The binder covers a surface built mostly of strands, with adjoining loops and part of a helix, on 4-diphosphocytidyl-2-C-methyl-D-erythritol kinase from Carboxydothermus hydrogenoformans. Hydrophobic side chains lie there among charged ones.

Target sequence: MLIFAPAKINLTLDILGKRPDGYHELWSVMQAITLGDLVEIEPAEGINLRVVGADLPVDSTNIAFKAVQALRAATGKAIGASITIRKKIPLEAGLAGGSADGAAVLYGLNKLYNLNLSQEELLEIGAKISADIPFCLTGGTALVQGIGEKVKKLPPLKKGYFVIYKPPFGISTKEAYLRLAGKDLTKEHPDREKILKALGKENLEDLGKFLKNLLEISALEINPEIYKYKNELLNLKPLGVLMSGSGSALFALTENLKKAKEIYYQLTLPGQKFIVRPYAAGPTCLKL

Starting minibinder, 88 residues: MDNSDSSKAGFANPQEALDYLKKLLKEGLLSADKFVLMLAAIAIIGALTGQKEEAKKAAKEVIKLFKEKYDMKDKEDDIEFFKDQFNL

At the start, binder helix 2 lies against target Phe4, Leu38, Tyr279 and Leu286, while the acidic helix 4 meets target Tyr161, Lys261 and Arg277. All effects on binding described here are estimated from modeled structures, and none has been tested by experiment. Each variant is made from, and compared with, the best design so far, called the reference.

## Variant 1: D5S and V36Y

Binder Asp5, in a loop, has no steady target contact, and Val36, in helix 2, rests on target Tyr279. Together the changes are predicted to boost binding, and both enter the reference.

Ser5 also lacks a steady contact, while Tyr36 packs against target Thr34 and hydrogen-bonds to it. The pose shifts: binder Ala9 reaches target Met1, Glu40 and Glu42, while binder Ala41 and Ile44 leave target Leu286 and Phe4, respectively. Neither change can be credited alone.

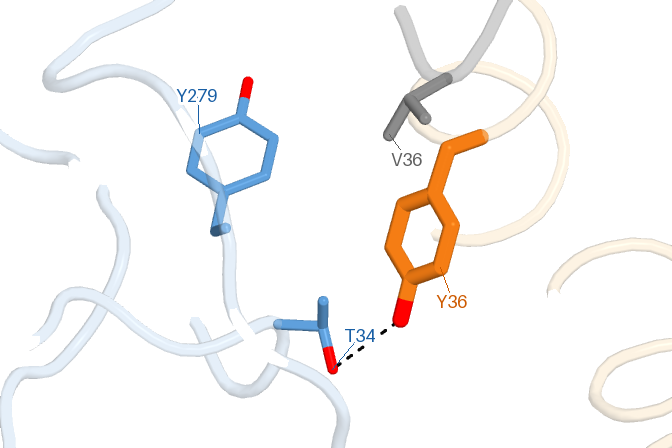
V36Y beside target Thr34 and Tyr279, with the old side chain gray, the new one orange and target residues blue. In every panel, a dashed line is a polar contact in that particular model; the text counts only contacts that most of the models share.

## Variant 2: I44Y

Binder Ile44, in helix 2, touches target Leu38. With tyrosine here, the variant scores far below the reference and is set aside. No reliable pose emerges; the larger ring may not fit where the helix meets the target strand.

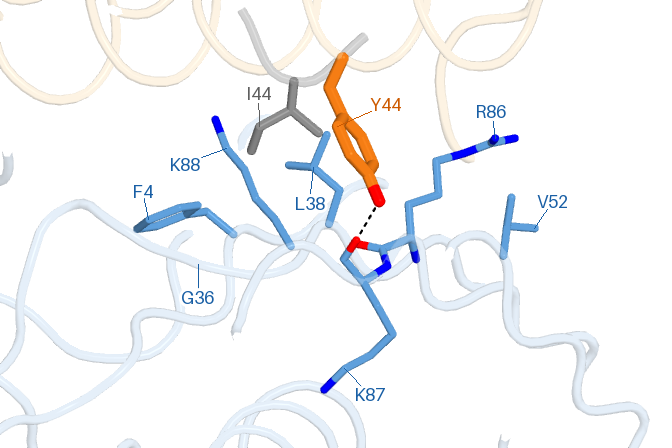
I44Y among target residues including Phe4, Leu38, Arg86 and Lys88.

## Variant 3: K34I

Lys34 of binder helix 2 hydrogen-bonds to the backbone of target Cys285. The change is expected to reduce affinity sharply, so lysine stays. The binder cannot be placed with confidence, plausibly because an isoleucine side chain cannot donate that hydrogen bond.

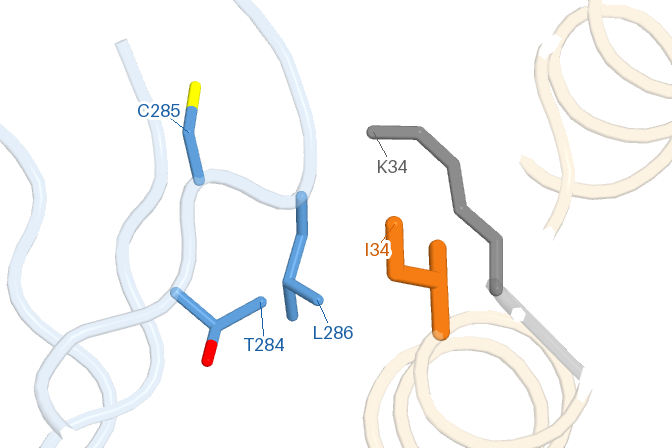
K34I next to target Thr284, Cys285 and Leu286.

## Variant 4: G10K

Binder Gly10, a loop residue, makes a backbone hydrogen bond to target Lys287. Lysine is strongly disfavored by the calculation and is not kept. The pose becomes uncertain. The loop may need glycine's small size and backbone freedom, and a positive charge near Lys287 could add repulsion.

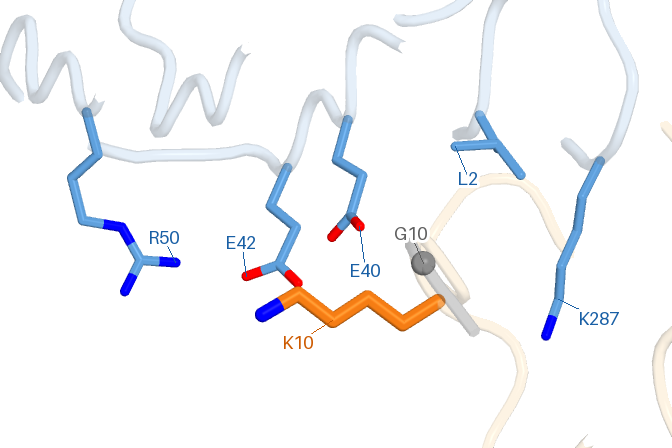
G10K with target Leu2, Glu40, Glu42, Arg50 and Lys287.

## Variant 5: F81L

Phe81, in binder helix 4, lies against target Tyr161, Ile275 and Arg277. The predicted effect is large and positive, and Leu81 joins the reference.

Leucine touches target Leu257 and Ile275. Binder Asp77 gains a hydrogen bond to target Tyr161 and contact with Leu257, and binder Glu80 forms a salt bridge with target Lys261. A smaller hydrophobic side chain may let the helix settle so that its acidic residues reach their partners.

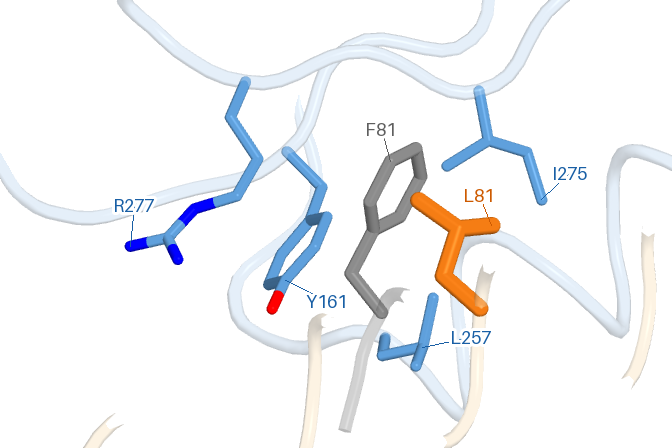
F81L with target Tyr161, Leu257, Ile275 and Arg277.

## Variant 6: S6Y and A9E

In the binder's N-terminal loop, Ser6 only grazes target Arg50, while Ala9 contacts target Met1, Glu40 and Glu42, with a backbone hydrogen bond to the last. The pair is predicted to diminish binding greatly, and neither change is retained. There is no dependable pose. Glu9 might be repelled by the target glutamates, but its effect cannot be separated from that of Tyr6.

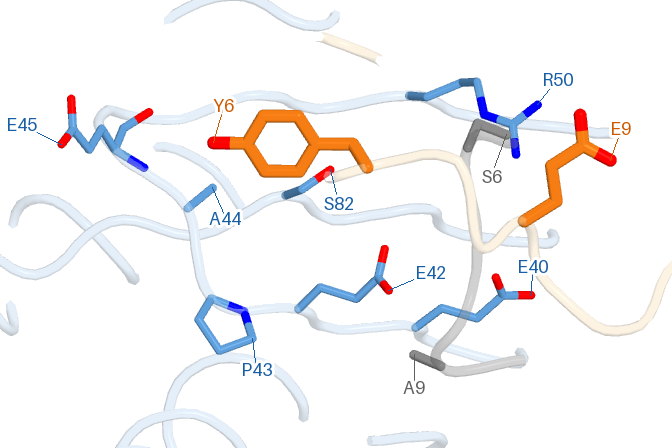
A9E and S6Y laid onto the earlier design's pose, with target residues including Glu40, Glu42 and Arg50.

## Variant 7: L37P

Leu37 of binder helix 2 sits against target Phe4, Tyr279, Thr284 and Leu286. The proline variant scores above the reference and replaces it.

Pro37 keeps these contacts except Tyr279. Binder Ala40 now reaches target Phe4, and binder Asp77 gains a backbone hydrogen bond to target Tyr161 and contact with Arg277. Binder Asp77 and Leu81 leave target Leu257, and the Glu80 salt bridge is lost. Proline often disrupts helices, but here its compact ring may allow a closer approach to Phe4.

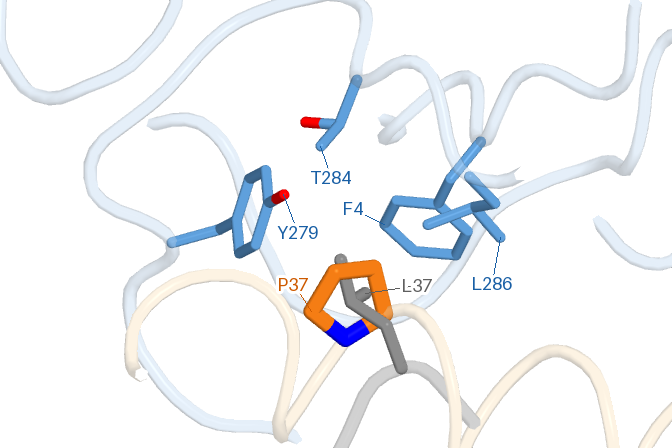
L37P with target Phe4, Tyr279, Thr284 and Leu286.

## Variant 8: A9Y

Binder Ala9, which touches target Met1, Glu40 and Glu42, now changes alone. Tyrosine is expected to reduce affinity, and the reference stands. Tyr9 contacts target Glu40, Glu42 and Pro43 but loses Met1 and the backbone hydrogen bond to Glu42, suggesting that its bulk displaces the loop.

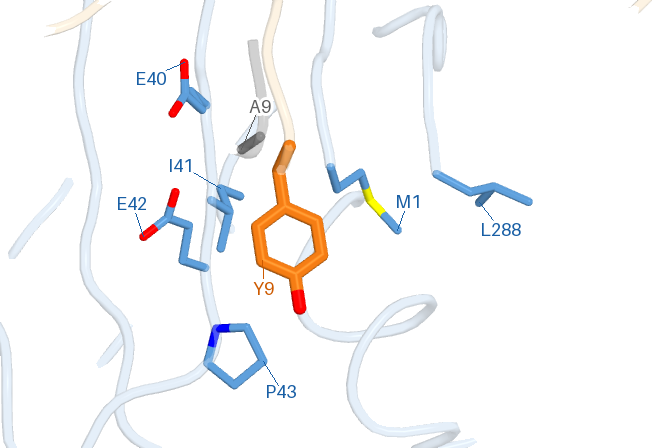
A9Y near target residues including Met1, Glu40, Glu42 and Pro43.

## Variant 9: E16I

Glu16, in binder helix 1, makes no lasting contact with the target. The predicted effect of isoleucine is negative, so glutamate remains. Ile16 has no steady partner either, and the contacts do not explain the result.

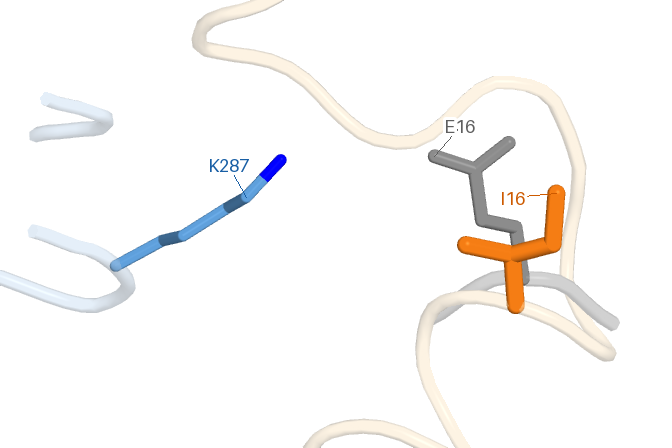
E16I with target Lys287.

## Variant 10: Y20E

Tyr20 of binder helix 1 leans on target Lys287. Glutamate is disfavored by the calculation and is dropped. Glu20 still touches Lys287, but no salt bridge appears despite the opposite charges. The broad ring probably offers the lysine a better packing surface.

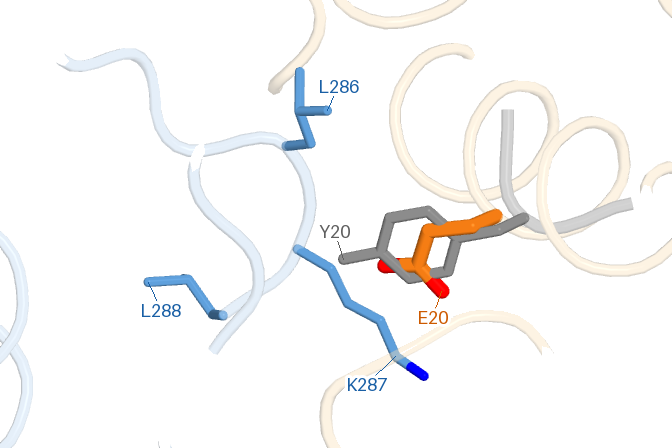
Y20E beside target Leu286, Lys287 and Leu288.

## Variant 11: A9L

Leucine replaces binder Ala9, which lies against target Met1, Glu40 and Glu42. This variant scores below the reference, which keeps alanine.

Leu9 touches target Glu40, Thr84 and Arg86, and its backbone hydrogen bond moves from Glu42 to Glu40. Binder Glu16 gains a salt bridge to target Lys287, but binder Lys8 loses its backbone hydrogen bond to that residue, and binder Leu81 loses a contact with target Arg277. As with tyrosine, a larger side chain seems to unseat the loop.

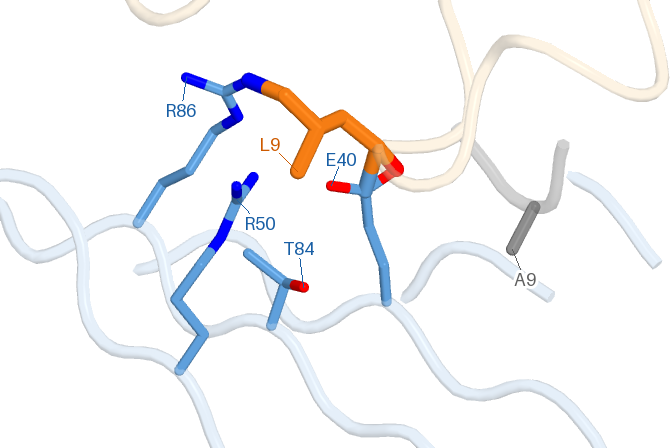
A9L with target Glu40, Arg50, Thr84 and Arg86, the old binder laid onto the new pose.

## Variant 12: Y36V

Binder Tyr36, packed and hydrogen-bonded against target Thr34, returns to the starting valine. The change is expected to enhance affinity and is carried forward.

Val36 again rests on target Tyr279, a hydrophobic contact that may be worth more than the bond to Thr34. This casts doubt on tyrosine's part in variant 1, although positions 37 and 81 have changed in between.

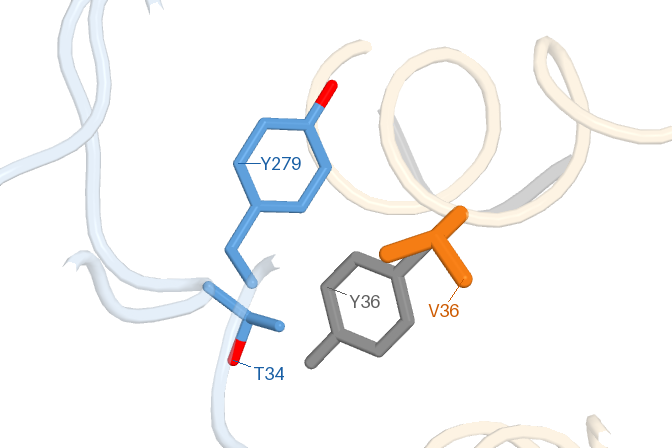
Y36V with target Thr34 and Tyr279.

## Variant 13: N3M and D78Q

Binder Asn3, in the N-terminal loop, touches target Val52, and Asp78 of binder helix 4 forms a salt bridge with target Arg277. The predicted effect is roughly neutral, and the reference is unchanged.

Met3 only brushes Val52, while Gln78 packs against Arg277 and hydrogen-bonds to it. A neutral polar partner may suffice for the arginine, or the two changes may offset each other.

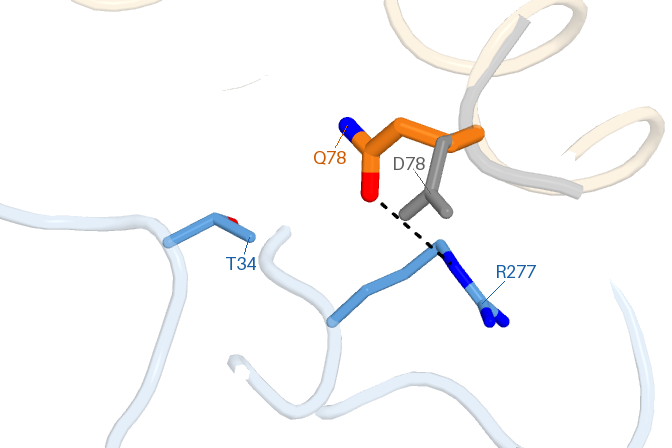
D78Q with target Thr34 and Arg277.

## Variant 14: Y20M

In the current reference, binder Tyr20 lies on target Lys287 and also hydrogen-bonds to the backbone of Leu288. Methionine is predicted to diminish binding and is not adopted.

Met20 keeps only the Lys287 contact. Binder Ser7 loses its hydrogen bond to target Glu40, and binder Ala9 leaves target Met1 and Glu40. Taken with Y20E, this suggests that tyrosine's ring and hydroxyl suit the target's C-terminus and may steady the binder's loop.

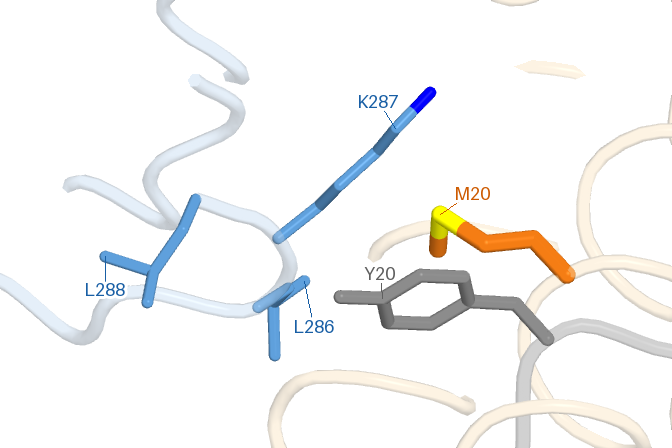
Y20M beside target Leu286, Lys287 and Leu288.

## The resulting design

Variant 12 is the overall best. It carries D5S, L37P and F81L, scores far above the start, and has a confidently predicted interface.

Final sequence: MDNSSSSKAGFANPQEALDYLKKLLKEGLLSADKFVPMLAAIAIIGALTGQKEEAKKAAKEVIKLFKEKYDMKDKEDDIELFKDQFNL

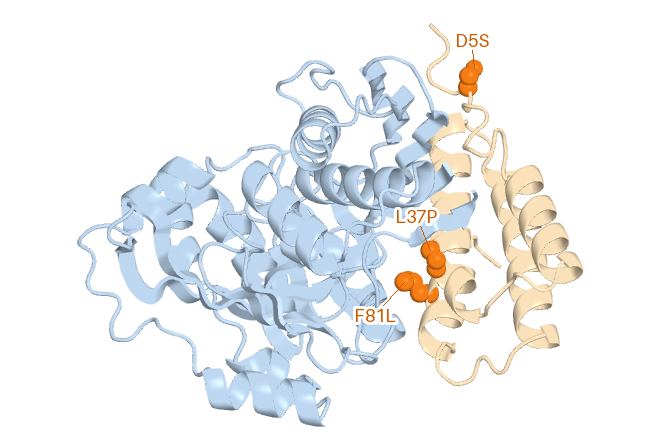
The whole final complex, target pale blue and binder pale orange, with side chains that differ from the start as orange spheres.

## What this target wants from a binder

The predictions favor compact hydrophobic side chains along binder helix 2: valine at 36 against target Tyr279, proline at 37 over target Phe4, Thr284 and Leu286, and isoleucine at 44 on target Leu38. Lysine at 34 adds a hydrogen bond to the target backbone.

On helix 4 they favor leucine over phenylalanine at 81, against target Ile275, Val276 and Arg277. Around it, binder Asp77, Asp78, Glu80 and Asp84 engage target Tyr161, Lys261 and Arg277, though the charge at 78 may be dispensable.

Near the binder's N-terminus, the models prefer small residues, alanine at 9 and glycine at 10, in a loop whose backbone bonds to target Lys287. They also prefer tyrosine at 20 and, for unclear reasons, glutamate at 16. The changes they advise against are bulk at 9, lysine at 10, tyrosine at 44, isoleucine at 34 and loss of the aromatic ring at 20.